The target is a serine/threonine protein kinase from Thermoactinomycetaceae.

Target sequence: MDHQFIESLIEQVEFQVYPDNRVVTVHQIPEELQLVGKGTDAVVVRHLAYPRFAFKVYARERLDKLENEYKVYQQLGDSPYFCVCYSKGSRFLVLSYEQGPTLYECLEQGIVIPEQVIIDVEQARAYVRKVGLNPRDIHLKNIIMQNGRAKLIDVSEYIREGNDGRWEHLLQAYELFYPLIRGKRIPHWIIELVKRLYYKQVHQQFSLMEFGRWFLHLFRNVKQDEDHVGKGEK

Starting minibinder sequence: MTEIKKLFVPDFQGGLTVTLKIIRDDDGNIKEVEVTTDKDDMEIEVSMYPSDDDPNVYVWAIIVSKDGKILVIIVFKNNIRVFPLN

A model of the two together, with the target as the first chain:
Amino acid sequence: MDHQFIESLIEQVEFQVYPDNRVVTVHQIPEELQLVGKGTDAVVVRHLAYPRFAFKVYARERLDKLENEYKVYQQLGDSPYFCVCYSKGSRFLVLSYEQGPTLYECLEQGIVIPEQVIIDVEQARAYVRKVGLNPRDIHLKNIIMQNGRAKLIDVSEYIREGNDGRWEHLLQAYELFYPLIRGKRIPHWIIELVKRLYYKQVHQQFSLMEFGRWFLHLFRNVKQDEDHVGKGEK
Amino acid sequence: MTEIKKLFVPDFQGGLTVTLKIIRDDDGNIKEVEVTTDKDDMEIEVSMYPSDDDPNVYVWAIIVSKDGKILVIIVFKNNIRVFPLN
């Protein structure tokens, strides 16, 4: 890979980050680069000449996160659960390009999430602890599915101590509620609203059962409306 | 093109009245929603999301809370639906 060539292209990538952890707003991507992902601190781009690589480009305000994620990848080493990190540049990581829908996209598209994905995430979390890291920030957008198997992305938070409880909530939701929505498409606005409500409540007295029952009530009412719209009735 | 809707939520302090002032554009689409309540110190969050089935129609979500506790969630596209959080 011509590192100086990639550096010069990535220097032209411009996007805006926000203090409230919104997804970035992209202002400029050179024609030679293809935007393939956006996060809160970074964008992911590809170059046609290097189809096996993904370039995770950090905002200049977030270079501390680049350094943390690079250190995490060095400590993770090779594993089936994570990307390969080949090197770093001035504001980017060179990662293996990993294709597949996020679990978020699986919910939106009605793609079934098999139990093996859950097992894989549990194995990945155990591996992270074994190497002396903390499997944090594991949520629907940070897990991709490839041929019915899981791969975890965005590992920068693994250097922080403690457990944020996010995976435990997802695991319980999968066990208790996923069978009732399995294979059904969930509109993205429902997923976003549920995430917003979870964020507002998770630091208070949180009840997963009450939250899950509310979600199922909302989902069932929306599915009924979608059916009626298709029929042209009142 | 202004429409006012009042919604009564009975489970809070003798009842909470939420007033929606819905402003539509010339095509009849909702342009703006202004939200007020009859109680003091309510947190009101208004969000809009593109609908999945019609990109010209937005789903509006209104979260009314107090002291971090959600009291009511109002969700509507063309018709108003109320989902109280029990």

All structures and binding effects described here are predictions, and nothing has been measured.

Q: What does R81D do on strand 7 of the binder?

A: It is expected to help, and this candidate becomes the parent sequence, on which further mutations are made. R81 forms a salt bridge with target D225, whereas D81 has no lasting partner. Elsewhere, the backbone of binder L85 gains a hydrogen bond to target R213. That may compensate, but the contacts do not clearly explain why giving up the salt bridge pays.

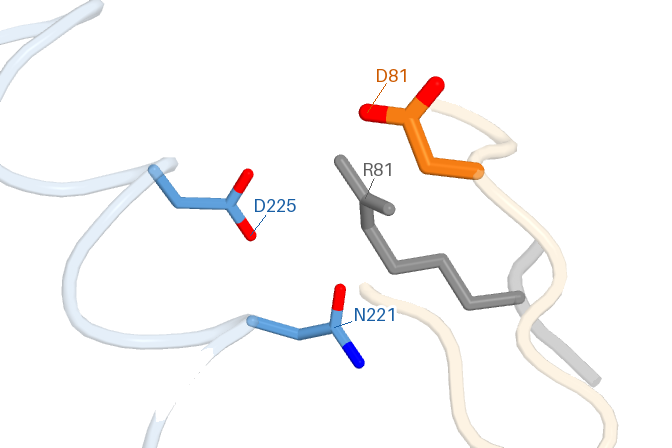
R81D, with the old side chain in gray, the new one in orange, and target N221 and D225 in blue. Throughout, dashed lines are the polar contacts of just the one model drawn; the text follows the consensus of the predictions, so the two can differ.

Q: How does S65K, on strand 5, fare?

A: It is computed to be strongly unfavorable and is dropped. S65 only grazes target K200, and with lysine there the binder cannot be placed reliably on the target. A long, positive side chain beside another lysine could bring both crowding and repulsion.

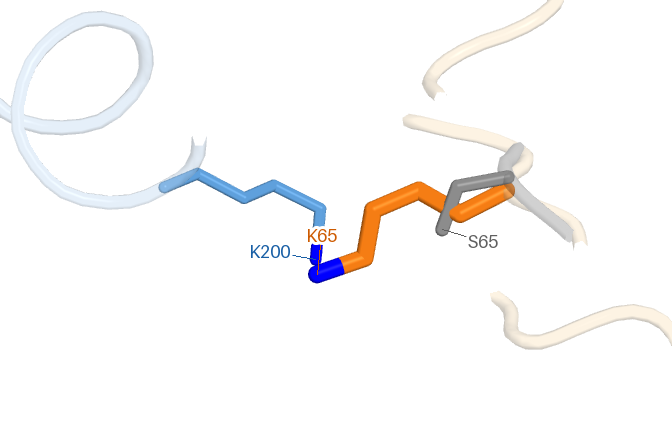
S65K laid onto the parent's pose, with target K200.

Q: What happens with F76Q on strand 6?

A: This mutation is computed to be favorable and joins the parent sequence. F76 makes no persistent contact, while Q76 brushes target W189. The binder also shifts: its V72 settles against target L197 and W214, and its E43 regains a salt bridge with target K200. Binder I73 leaves target L197 and W214, and binder V75 leaves target W189. The benefit may come from this new seating of strand 6 more than from the glutamine's own faint contact.

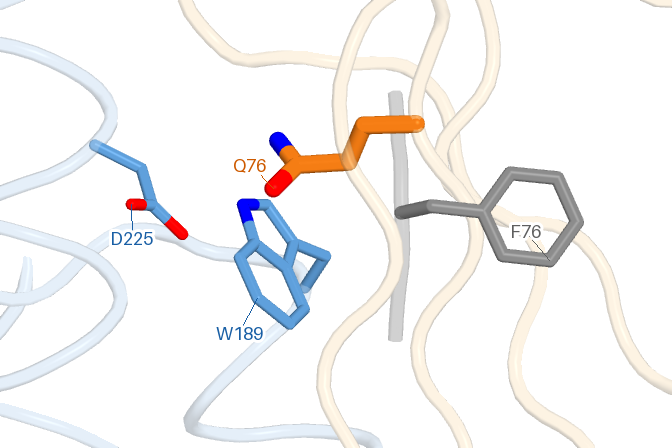
F76Q with target W189 and D225, the old binder laid onto the new pose.

Q: What is the effect of N79W on strand 7?

A: It is expected to hurt badly, so N79 stays. The asparagine has no regular partner, while the tryptophan lies against target D225 and hydrogen bonds to it. However, the binder moves, losing the V72 and E43 contacts just described. Binder Y49, I73 and V75 pick up target L193, L197 and W189, respectively, which apparently does not make up the loss.

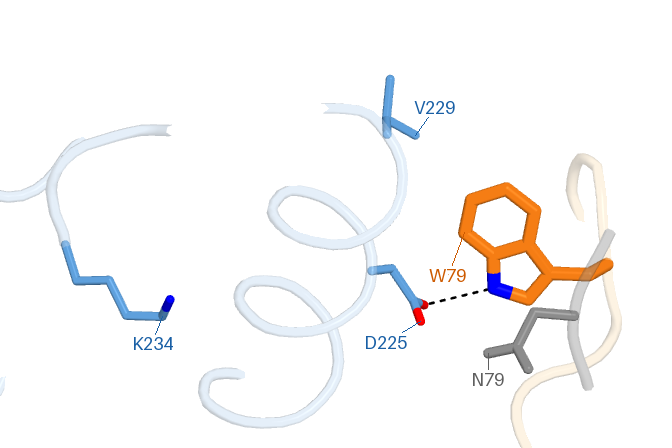
N79W with target D225, V229 and K234.

Q: What comes of combining D52L, in a loop, with V72A on strand 6?

A: The pair is computed to be highly unfavorable, and neither is kept. In the parent, D52 rests against target P187 and hydrogen bonds to the backbone of target H188, while V72 meets target L197 and W214. The candidate has no trustworthy bound arrangement. Leucine's side chain cannot make that hydrogen bond, and alanine covers less hydrophobic surface than valine, so either or both could be responsible.

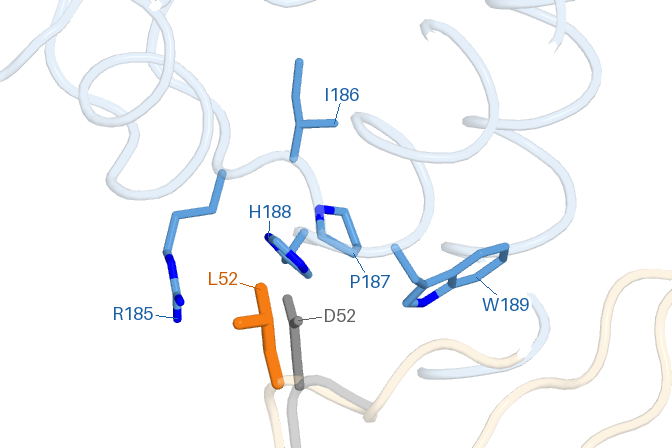
D52L laid onto the parent's pose, with target R185, I186, P187, H188 and W189.

Q: How does E43Q on strand 4 compare with the parent sequence?

A: It is computed to be about neutral and is not adopted. The salt bridge from E43 to target K200 disappears, and Q43 finds no partner, while binder S47 gains a hydrogen bond to target R196. The bridge may be worth little, or the new bond may offset its loss.

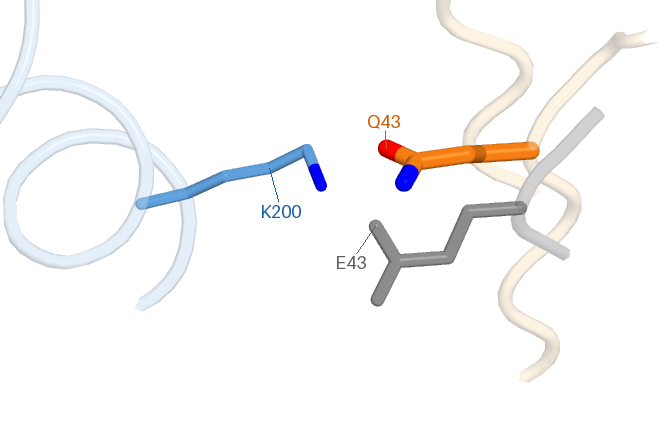
E43Q with target K200.

Q: And the loop mutation D41G?

A: This one is expected to hurt a great deal and is discarded. Neither residue holds a contact with the target, yet the binder changes position. Its E43 loses target K200, and its I70 and V72 lose target L197, while its I73 and V75 reach target L197 and W189, respectively. Glycine may loosen the loop leading into strand 4, though no direct contact explains the result.

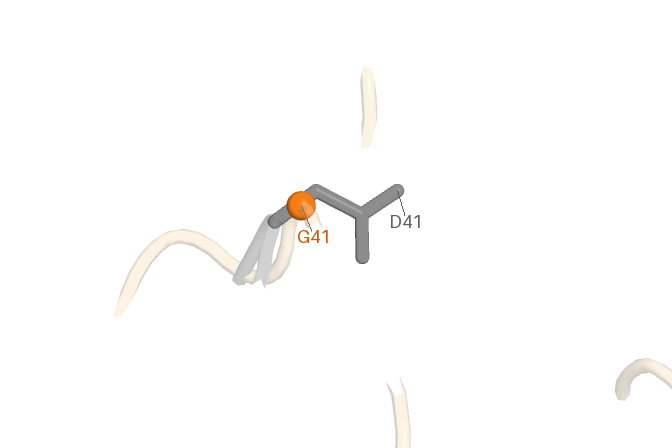
D41G, with no target residue near enough to be drawn.

Q: What does P50S do on strand 4?

A: It is computed to be unfavorable, and the proline remains. P50 lightly touches target W189, while S50 has no stable contact. In the shifted complex, binder Y49 gains packing and a hydrogen bond with target H188, and binder Y58 meets target W189. Binder D52, V59 and I63 lose their packing against target P187, W189 and L197, respectively. Proline's rigidity may help hold these residues in place.

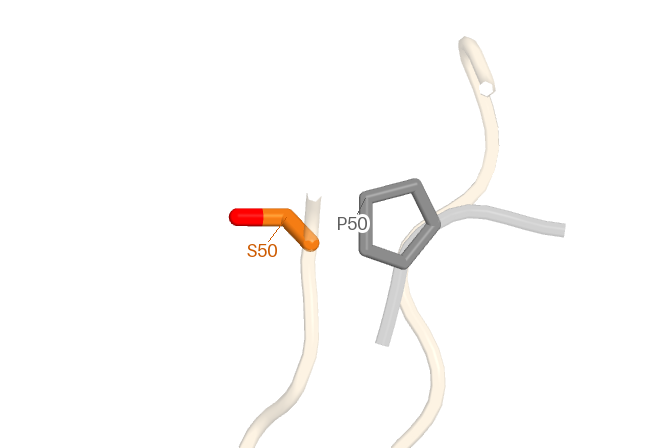
P50S, with no target residue within drawing range.

Q: How does a candidate with both E45W on strand 4 and D52F in the loop fare?

A: Together they are expected to hurt severely, and both are set aside. The parent's E45 forms salt bridges with target R196 and K200, and its D52 engages target P187 and H188. With bulky aromatics replacing both acids, the binder's placement becomes uncertain. Both candidates that replace D52 do poorly, which suggests that it matters, but each carries a second mutation.

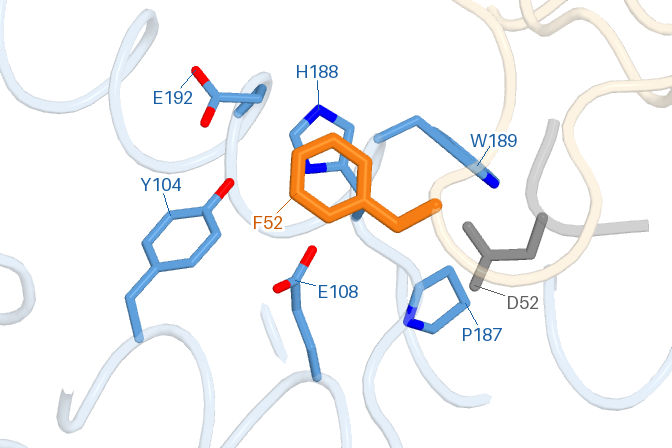
D52F laid onto the parent's pose, with target residues including P187, H188, W189 and E192.

Q: What follows from I74M on strand 6?

A: The swap is computed to be unfavorable, so I74 is retained. Isoleucine sits against target W189, and methionine reaches target L193 and L218 as well. Binder D81 gains a hydrogen bond to target H217, but binder F83 loses target L218. The longer, more flexible side chain may compete with F83 for the same hydrophobic surface.

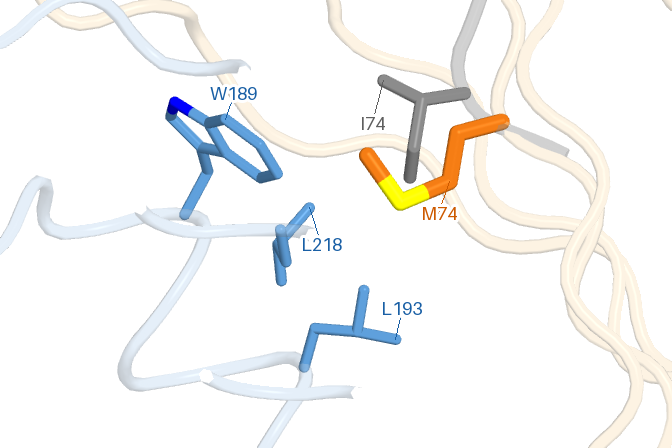
I74M with target W189, L193 and L218.

Q: What does the charge reversal K77E do in its loop?

A: It is expected to help and is carried into the parent sequence. K77 has no consistent partner, whereas E77 forms a salt bridge with target K223. Binder Q76 adds a hydrogen bond to that lysine's backbone, and binder F83 reaches target V222. Engaging this target loop seems to outweigh losing the bridge from binder E43 to target K200 and bringing binder D53 near the like charge of target D225.

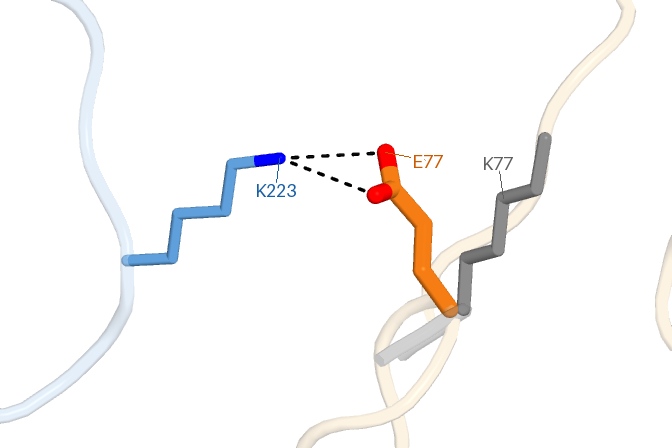
K77E with target K223.

Q: How does P84V on strand 7 turn out?

A: Valine is expected to hurt here and is not kept. Both residues only skim target W214. Binder A61 gains contact with target L193, but the backbone of binder F83 loses its hydrogen bond to target W214, and binder Q76 and E77 lose their polar links to target K223. Proline may maintain a backbone shape that supports these interactions.

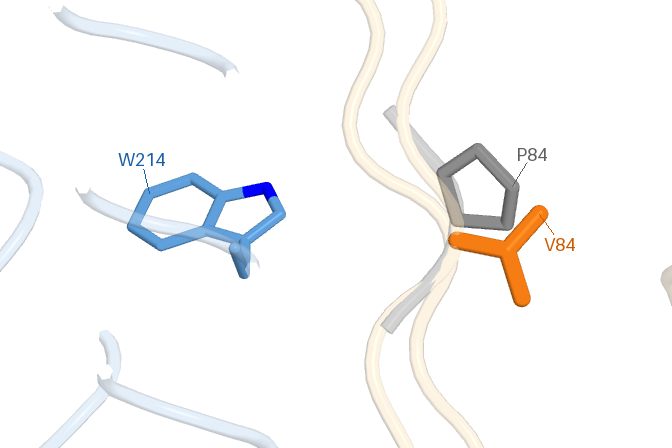
P84V with target W214.

Q: What about E45G on strand 4?

A: It is computed to be very unfavorable, leaving the parent sequence unchanged. Glycine offers nothing in place of the salt bridges from E45 to target R196 and K200. Binder S47 and E43 take up those respective partners, and binder A61 meets target L193, but the polar links to target K223 and the hydrogen bond from binder F83 to target W214 vanish. An acid seems well suited to this basic patch, consistent with the E45W candidate, and glycine may also weaken the strand.

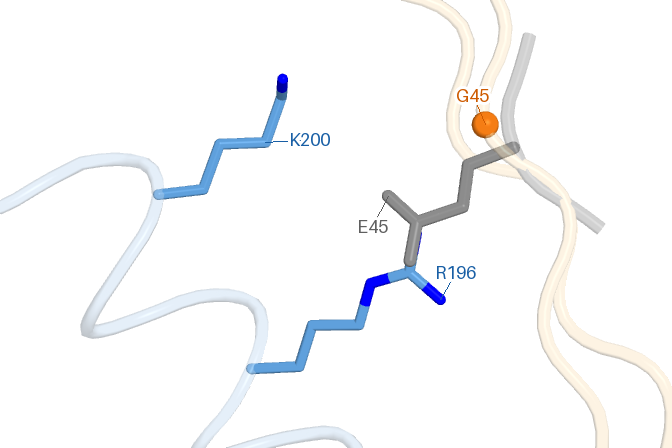
E45G with target R196 and K200.

Q: What does L85S do near the binder's C-terminus?

A: It is expected to hurt, and the leucine stays. L85 nestles against target Q201, F211 and W214, while serine holds none of them, probably being too small and polar for this largely aromatic patch. The polar links to target K223 also go. In return, binder A61, I74 and D81 gain contacts with target L193, L218 and H217, respectively, and binder D53 moves away from target D225, but this appears insufficient.

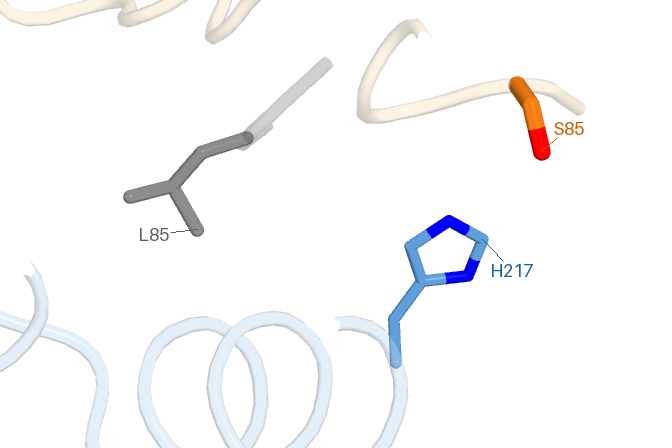
L85S with target H217, the old binder laid onto the new pose.

Q: What happens when S47L on strand 4 is paired with the loop mutation D53S?

A: The combination is computed to be favorable, and both enter the parent sequence. S47 has no steady partner, and L47 makes only glancing contact with target R196. D53 sits near the like charge of target D225, whereas S53 rests against that residue and hydrogen bonds to it. Binder A61 gains target L193, and the salt bridge to target K200 passes from binder E45 to E43. Replacing repulsion with a hydrogen bond is a plausible reason, but neither mutation is tested alone.

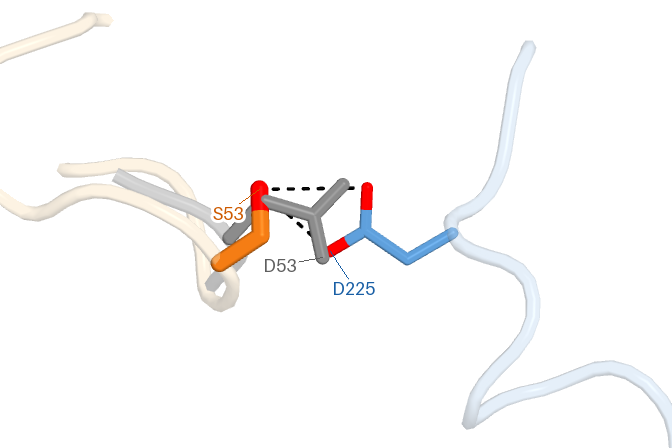
D53S with target D225.

The best design overall carries S47L, D53S, F76Q, K77E and R81D. It is computed to be far more favorable than the start, and its interface is predicted with confidence.

Final sequence: MTEIKKLFVPDFQGGLTVTLKIIRDDDGNIKEVEVTTDKDDMEIEVLMYPSDSDPNVYVWAIIVSKDGKILVIIVQENNIDVFPLN

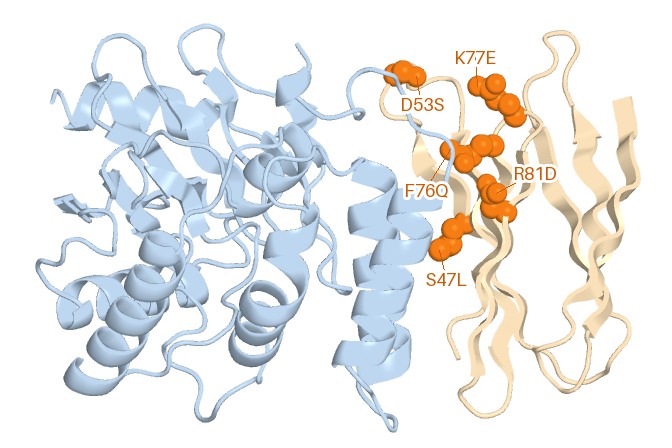
The final complex, with the target in pale blue, the binder in pale orange, and side chains that differ from the start as orange spheres.

Against this target, the predictions favor a sheet that lays hydrophobic side chains across the target's helices. Binder Y49, V59 and I74 cover target W189, binder Y49 and A61 meet target L193, and binder I63 and V72 cover target L197. Binder V72, F83 and L85 gather around target W214, which also hydrogen bonds to the binder's backbone at F83 and P84. Isoleucine is preferred to methionine at binder position 74, and leucine to serine at 85.

Around that core, the predictions favor complementary polar groups: glutamate at binder position 45 for target R196, and glutamine at 76 and glutamate at 77 for target K223. Aspartate at 52 for the backbone of target H188 and serine at 53 for target D225 also look suitable, though the evidence comes from paired mutations. The charge at binder position 43 appears dispensable.

In the binder, the predictions argue against lysine at 65, tryptophan at 79, glycine at 41 or 45, and the tested replacements of the prolines at 50 and 84. Several of these positions hardly contact the target, so a mutation is best judged by its modelled effect on the whole interface.